Scientist: What is the target, and where does the binder sit?

Colleague: It is an SH3 domain-containing protein from Streptomyces. The binder, a 76-residue miniprotein, lies across several strands and their neighboring loops.

Scientist: Here is the target sequence: MRKRTAVLSAFGAAVVALSVPTSAQAATWTPTKATQHAEIRECYRASCASTGVIFPEMPVWWSHYAYNSVGNKWYYVKNDNGNTGWVYCKNLTAGC

And the starting binder: GDEDTDKLGKKVLKKLYKMFEKGIVEEFEADGIDVEKNKPLIKKRLAKMKQSKEFQKYLKYRMKKEMEKEKKKAKK

This is the structural model for those sequences.
């Protein structure tokens, strides 16, 4: 009797790995406003490169925040042109 | 005429440039980055910002708002 069960090993594992979980981190976007003209940055430090801009008349939203190594608070934002990134807390009405 | 519009455009651009520069300096100071040593980097960032679509759209919007102000003054 030959055992060819290896063929069936694709059963449960592949289905589970479909990995629906990979999208579980949907953000909640909270409306805010720029307090002044500012750049959106790719990371939460003043030295990080710009990925876009914000200004007081522009719609802006934030989802979460972080503190950099010197203790300054930055928000992760998006603007109405699809640019995303980090904005220093004093540049948003959300505040520090 | 058209020279007045061009002159207004240069004024608006210069003002926006200063506003964004001030923001970068404040961020640098908050993070303890020496502004004087990094003046060239700040200028390079501002030059790149001017190329962005968001900045160009905002510049056009500000130009429109400033022209509306000039028309109101002329009607008084």
């Amino acid at each position: 009797m030959r055992k060819r069960t290896a063929v069936l090993s694709a059963f449960g594992a592949a289905v589970v790995a479909l990995s629906v979980p990979t999208s579980a981190q949907a953000a909640t976007w909270t409306p805010t406003k720029a307090t002044q003209h500012a750049e959106i940055r790719e990371c939460y430090r003043a030295s990080c490169a710009s990925t876009g801009v914000i200004f007081p008349e522009m719609p802006v939203w934030w989802s979460h925040y972080a503190y950099n190594s010197v203790g300054n608070k930055w928000y992760y934002v998006k603007n109405d042109n699809g640019n995303t990134g980090w904005v220093y807390c004093k540049n948003l009405t959300a505040g520090c | 005429g058209d020279e007045d519009t061009d002159k207004l455009g240069k004024k608006v651009l210069k003002k926006l440039y200063k506003m964004f520069e001030k923001g970068i300096v404040e961020e640098f100071e908050a993070d303890g980055i020496d502004v004087e040593k990094n003046k060239p980097l700040i200028k390079k960032r501002l030059a790149k910002m001017k190329q962005s679509k968001e900045f160009q759209k905002y510049l056009k919007y500000r130009m429109k708002k400033e022209m509306e102000k000039e028309k109101k003054k002329a009607k008084k």

How should I read your answers?

Colleague: Every structure is predicted, and every verdict on binding is computed from those structures rather than measured. Each mutant is compared with the current lead, initially the starting binder.

Scientist: Binder D31, in helix 2, hydrogen-bonds to target N68, N72 and the A46 backbone, and rests against A46 and V70. Is D31K a gain or a loss?

Colleague: Seemingly a large loss in predicted binding. No reliable pose emerges. A long, positive lysine probably cannot replace a short hydrogen-bond acceptor here.

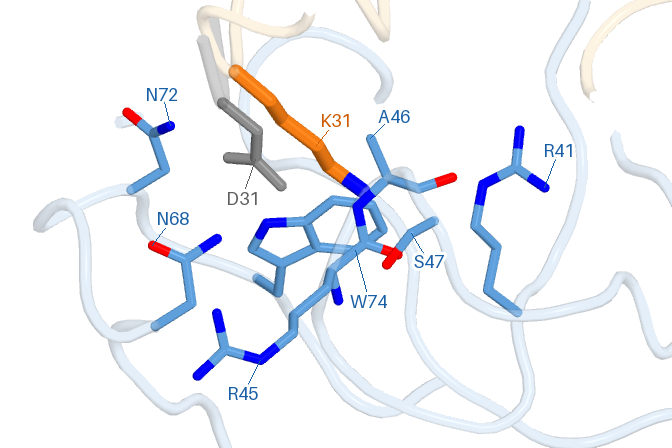
D31K overlaid on the earlier pose near target A46, N68 and N72, with the old side chain gray, the new one orange and target residues blue. The close-ups each come from a single predicted structure, whose polar contacts are dashed; a bond that most other predictions lack is treated as absent in the text.

Scientist: Is binding lost with D31F plus S52V? Binder S52, in a loop, has no steady target contact.

Colleague: Yes, predicted binding declines sharply, again without a trustworthy pose. Phenylalanine cannot make the aspartate's hydrogen bonds, though S52V may contribute too.

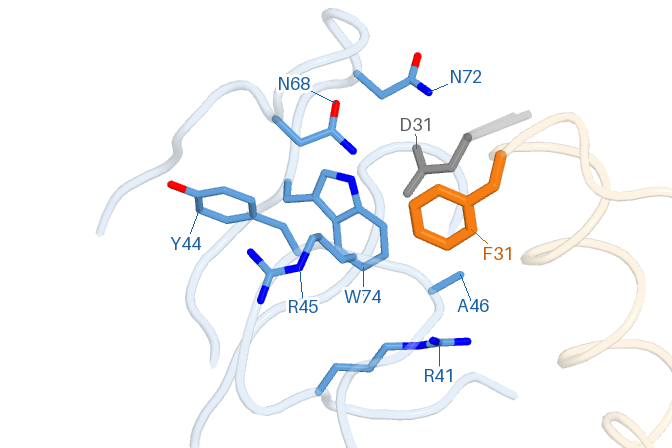
D31F beside target A46, N68, N72 and W74.

Scientist: Binder F28, in helix 2, touches target A46, and K57, in helix 4, hydrogen-bonds to target N81. Would ordering F28L with K57N give me a better binder?

Colleague: No, a worse one is predicted. L28 still meets A46, but N57 loses steady contact, and binder Y58 loses its bond to target H37. Asparagine may be too short, although neither substitution is isolated.

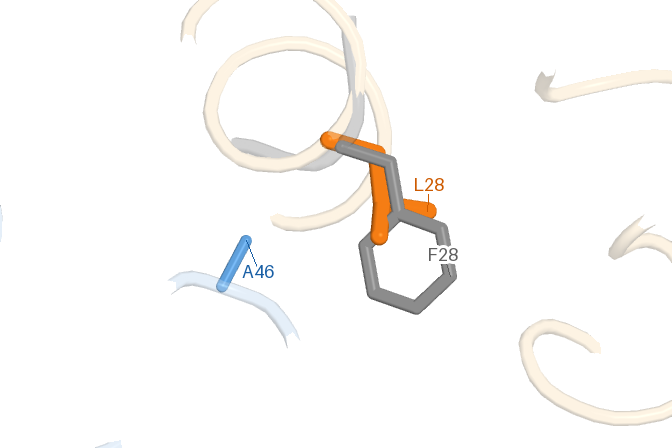
F28L beside target A46.

Scientist: Binder A30 lies against target Y88 and bonds through its backbone to target N72. What is the net effect of A30T?

Colleague: No net effect is predicted. Threonine keeps those contacts and adds hydrogen bonds to both residues, which perhaps only repay the cost of displacing water. The lead stays.

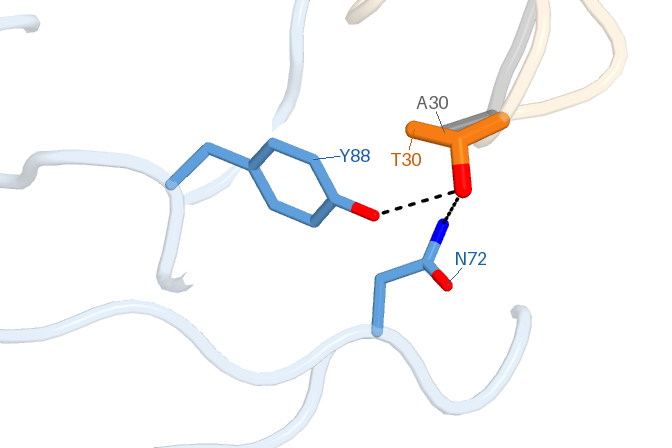
A30T beside target N72 and Y88.

Scientist: Binder E26 hydrogen-bonds to target Q36. Binder R45, in helix 3, bonds to the backbone of target A46, S47 and C48, close to target R41. In what direction would E26L, D31M and R45Q together move binding?

Colleague: Steeply downward, by prediction. L26 meets target Y88 and K90, Q45 bonds to R41, and M31 touches target R45, A46 and V70 without hydrogen bonding. Losing D31 is the likeliest cause, given the earlier mutants.

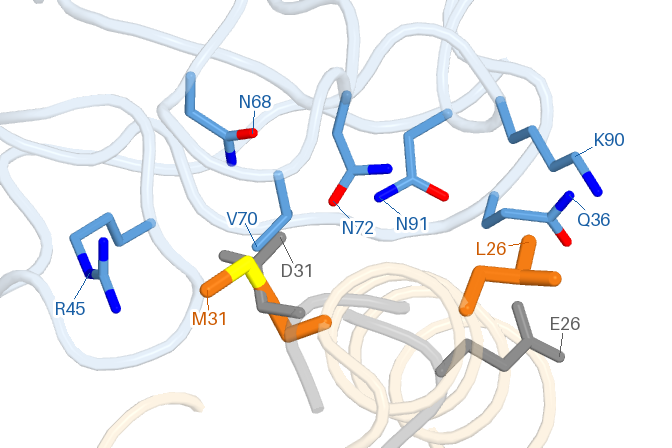
D31M and E26L near target Q36, N68, N72 and K90.

Scientist: Take those same binder residues F28, against target A46, and R45, beside target R41. Is F28Y with R45Q a gain or a loss?

Colleague: Seemingly a gain in predicted binding, and this becomes the current lead. Y28 still touches A46, while Q45 gives up the backbone bonds and hydrogen-bonds to R41. Removing repulsion between arginines plausibly helps, but the credit belongs to the pair.

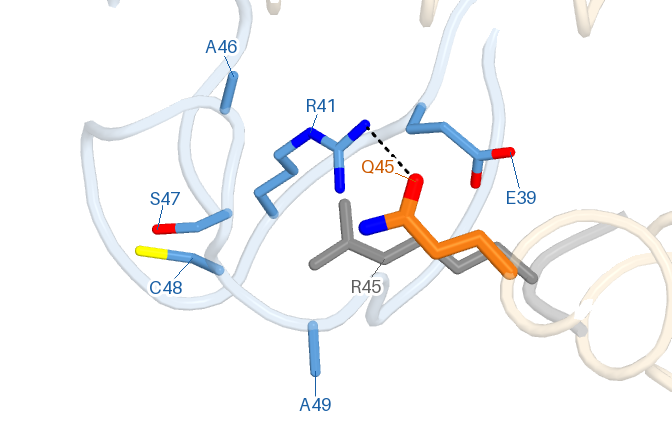
R45Q near target R41, A46, S47 and C48.

Scientist: Is binding lost with D31Y, where the aspartate still bonds to target A46, N68 and N72?

Colleague: Yes, predicted binding falls a long way, with no dependable pose. Even with a hydroxyl, the ring seems unable to reproduce aspartate's compact bonding arrangement.

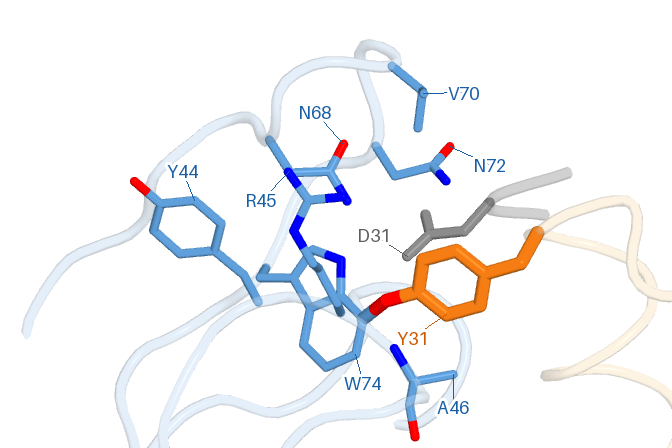
D31Y near target A46, N68, V70 and N72.

Scientist: Binder E27 forms a salt bridge with target R41, bonds to N91 and touches A46, W74 and Y88. Binder E54, in helix 4, bonds to target N79, N81, N83 and the V53 backbone. Would ordering E27D with E54A give me a better binder?

Colleague: No, an equivalent one is predicted, so the lead stays. D27 keeps R41, Y88 and N91, while A54 merely touches N81. New contacts elsewhere, including binder L41 against target S47, may offset the lost bonds.

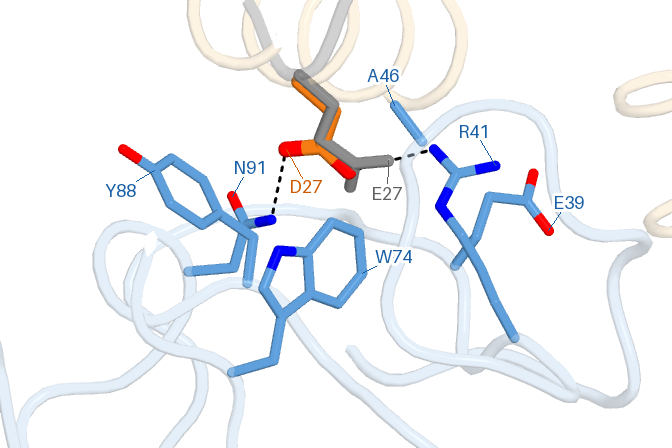
E27D near target R41, W74, Y88 and N91.

Scientist: Binder loop residues M19 and F20 both touch target H37, with F20 also reaching A38 and V53. What is the net effect of M19E and F20L, plus A30Y beside target N72 and Y88?

Colleague: A net loss in modelled binding. E19 only grazes H37, L20 keeps H37 alone, and Y30 adds target K90. Thinner packing around H37 may be responsible, but the substitutions cannot be separated.

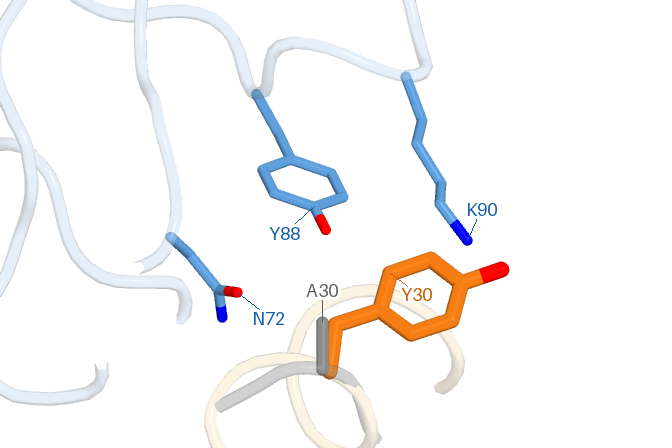
A30Y beside target N72, Y88 and K90.

Scientist: In what direction would E54D alone move binding, given that glutamate's bonds to target V53, N79, N81 and N83?

Colleague: Upward, in the prediction, making it the current lead. D54 keeps the asparagine bonds and settles against target G52, while binder Q45 bonds to the backbone of target A46, S47 and C48. The shorter, less flexible acid probably fits more snugly.

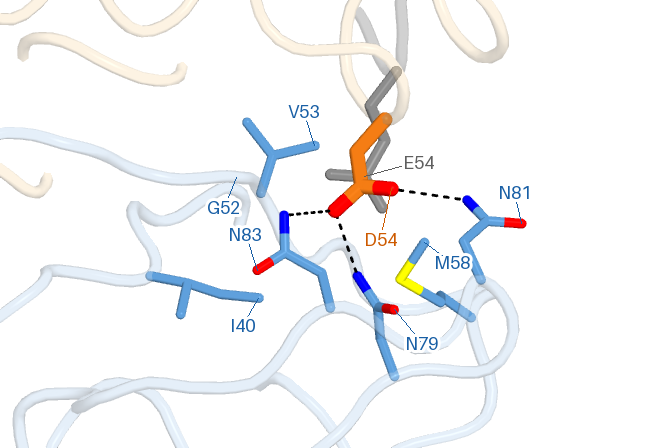
E54D near target G52, N79, N81 and N83.

Scientist: Binder M49, in helix 3, rests on target E39 and V53. Is M49F, with D54T at the asparagine cluster, a gain or a loss?

Colleague: Seemingly a large loss in predicted binding. F49 retains only V53, T54 makes glancing contacts without hydrogen bonds, and Q45 loses its bonds to the target backbone. Branched threonine or the rigid ring may disturb the fit.

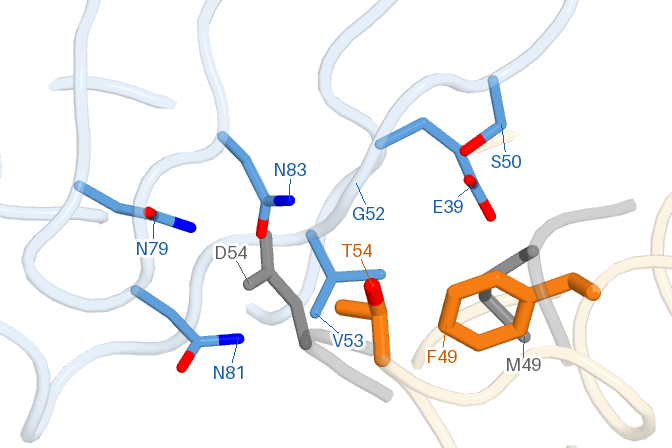
D54T and M49F near target E39, V53, N79 and N81.

Scientist: Binder K22 grazes target Q36, binder F55 grazes target V53, and binder Y58 bonds to target H37 and touches target F55. Is binding lost with K22Y, F55M and Y58V?

Colleague: No, it's predicted to be preserved, and the lead stays. Y22 has no steady contact, M55 still grazes V53, and V58 keeps target F55. The Y58 hydrogen bond looks dispensable, though a new salt bridge from binder K57 to target D80 may compensate.

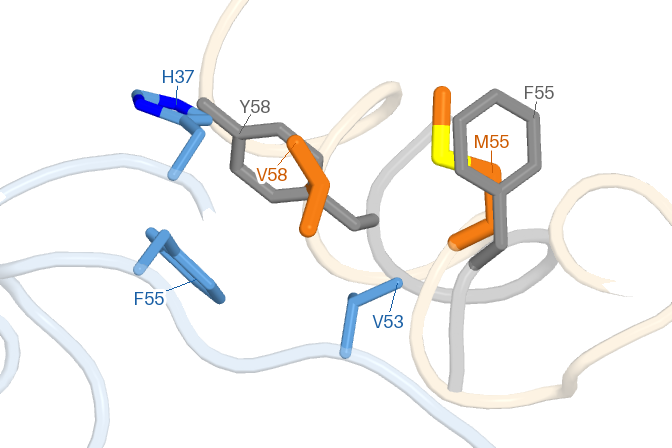
Y58V and F55M near target H37, V53 and F55.

Scientist: Would ordering D54L, replacing the aspartate bonded to target N79, N81 and N83, give me a better binder?

Colleague: No, a much worse one is predicted. Leucine touches target V53 and N81 but cannot hydrogen-bond. Since alanine was tolerated in a pair, the trouble is probably nonpolar bulk among polar groups, beyond just missing bonds.

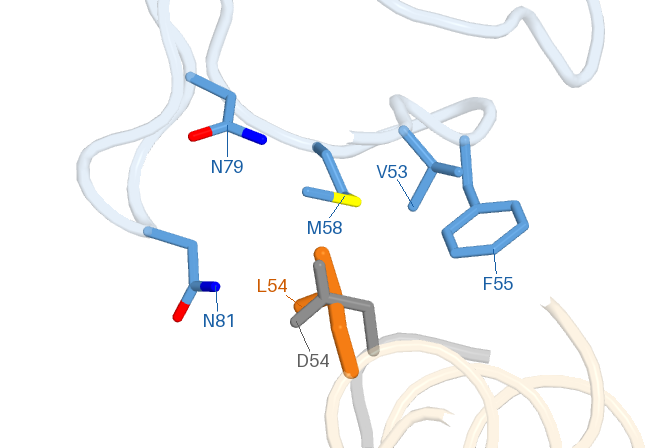
D54L near target V53, N79 and N81, with the old binder overlaid on the new pose.

Scientist: Binder F20 touches target H37, A38 and V53, binder K48 skims target S50, and binder Y58 contacts target H37 and F55. What is the net effect of F20D, K48R and Y58F?

Colleague: A net gain in predicted binding, so this is now the current lead. D20 bonds through its backbone to H37, R48 forms a salt bridge with target E39, and F58 lies on target F55 and M58. Binder Y17 also engages H37, and M19 reaches target F55. The charge pairing and repacking may both help, but no substitution is isolated.

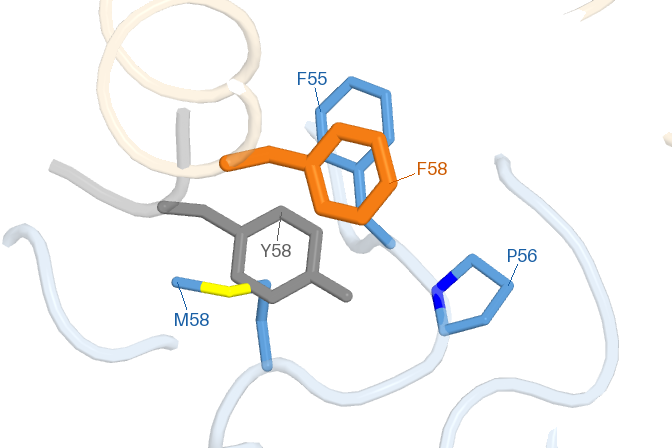
Y58F near target F55, P56 and M58, with the old binder overlaid on the new pose.

Scientist: Binder M19 now touches target H37 and F55, and binder Y61 touches target E57 and M58. In what direction would M19K with Y61W move binding?

Colleague: Far downward, by prediction. K19 has no steady contact, W61 keeps only E57, and binder Y17 lets go of H37. A charge probably suits methionine's packing site poorly, though tryptophan may share the blame.

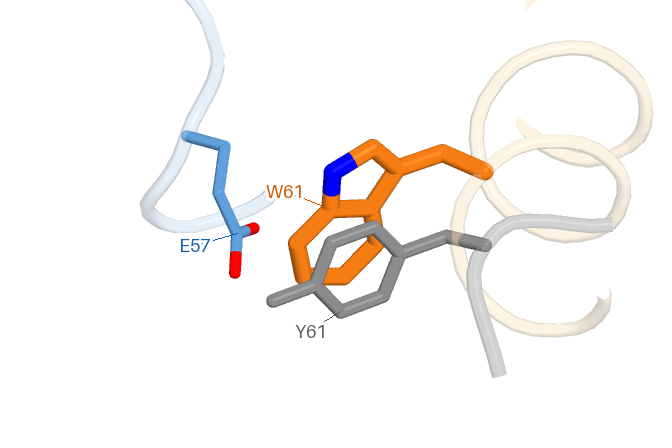
Y61W beside target E57, with the old binder overlaid on the new pose.

Scientist: Binder M49 currently lies on target A38, E39 and V53. Is M49A with M19K a gain or a loss?

Colleague: Seemingly a loss in modelled binding. K19 and Y17 again leave H37, and A49 touches only H37. Both methionines' packing is gone, yet the drop is smaller than the last, which the contacts don't explain.

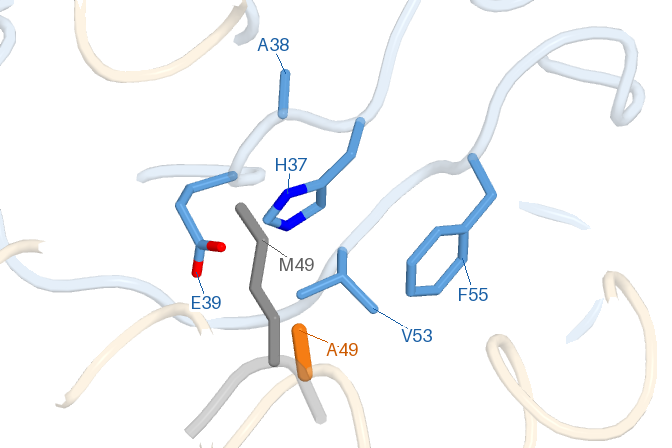
M49A near target H37, A38, E39 and V53.

Scientist: Is binding lost with M19K plus K60D? Binder K60, in helix 4, has no steady target contact.

Colleague: Yes, predicted binding declines heavily. Neither new residue holds the target, and Y17 loses H37. With position 60 making no contact either way, suspicion falls mainly on K19.

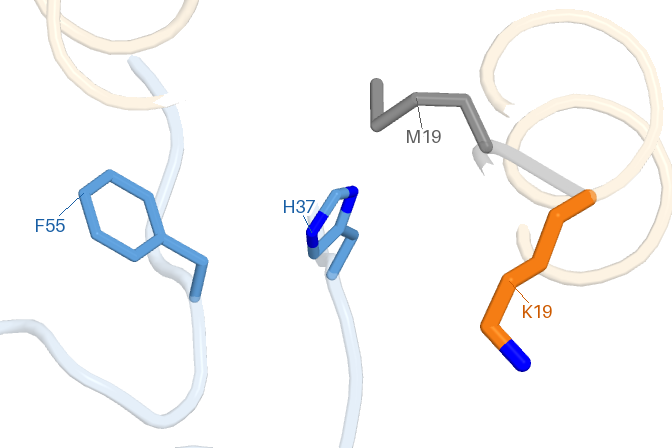
M19K near target H37 and F55.

Scientist: Would ordering M19K with K53G give me a better binder? Binder K53 only brushes target N81.

Colleague: No, a far worse one is predicted. K19 just skims target Q36, G53 has no steady contact, and Y17 again loses H37. Glycine may also loosen helix 4.

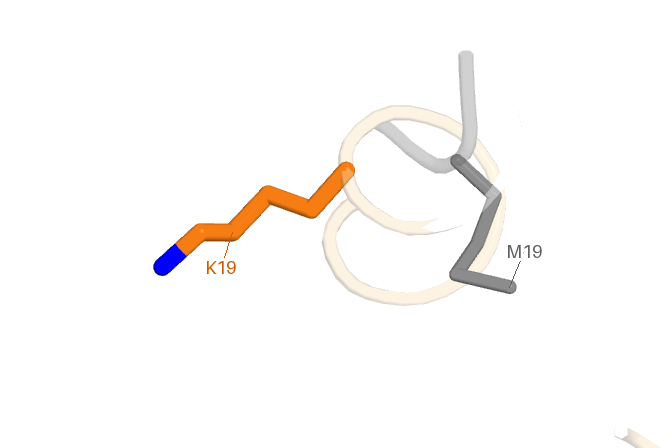
M19K, with the old binder overlaid on the new pose and no target residue close enough to draw.

Scientist: Binder D20 bonds through its backbone to target H37. What is the net effect of D20L with M19K?

Colleague: A large net loss in predicted binding. Both new residues touch H37, and L20 reaches target A38, but position 19 loses target F55 and Y17 disengages. M19K never appears alone, yet its consistent losses suggest that methionine helps organize this loop.

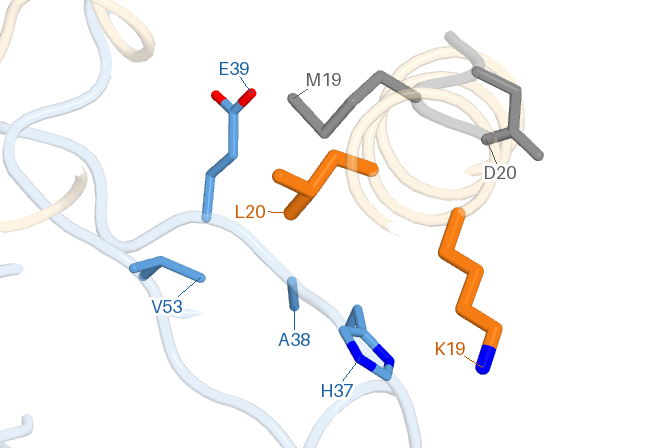
D20L and M19K near target H37, A38 and V53, with the old binder overlaid on the new pose.

Scientist: Which design is best overall?

Colleague: The one carrying F20D, F28Y, R45Q, K48R, E54D and Y58F. It has a confidently modelled interface and is predicted to bind far better than the start.

Its sequence is: GDEDTDKLGKKVLKKLYKMDEKGIVEEYEADGIDVEKNKPLIKKQLARMKQSKDFQKFLKYRMKKEMEKEKKKAKK

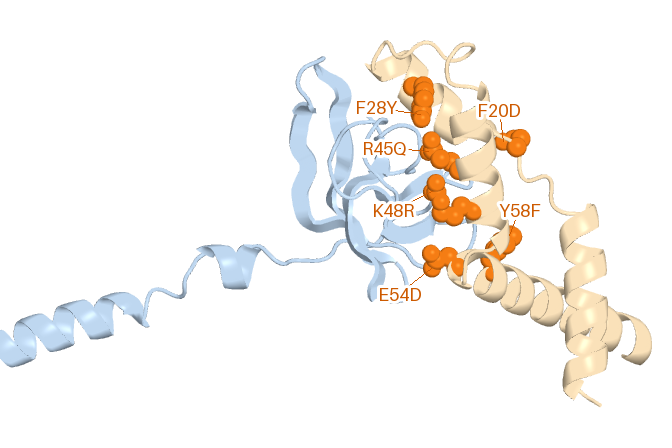
The final complex, with the target pale blue, the binder pale orange and side chains differing from the start as orange spheres.

Scientist: What does this target want from a binder?

Colleague: The predictions favor short acids at binder positions 31 and 54, with D31 bonding to target N68, N72 and the A46 backbone, and D54 to target N79, N81 and N83. They also favor an acid at binder 27 facing target R41, with neutral Q45 nearby and R48 paired with target E39, although those last two arrive alongside other substitutions.

Packing comes from binder M19, F58 and Y61 across target H37, F55 and M58, supported by binder Y17 on H37 and M49 on target A38, E39 and V53. Binder 30 accepts alanine or threonine. The predictions argue against lysine or large side chains at 31, leucine and possibly threonine at 54, and charged residues at 19.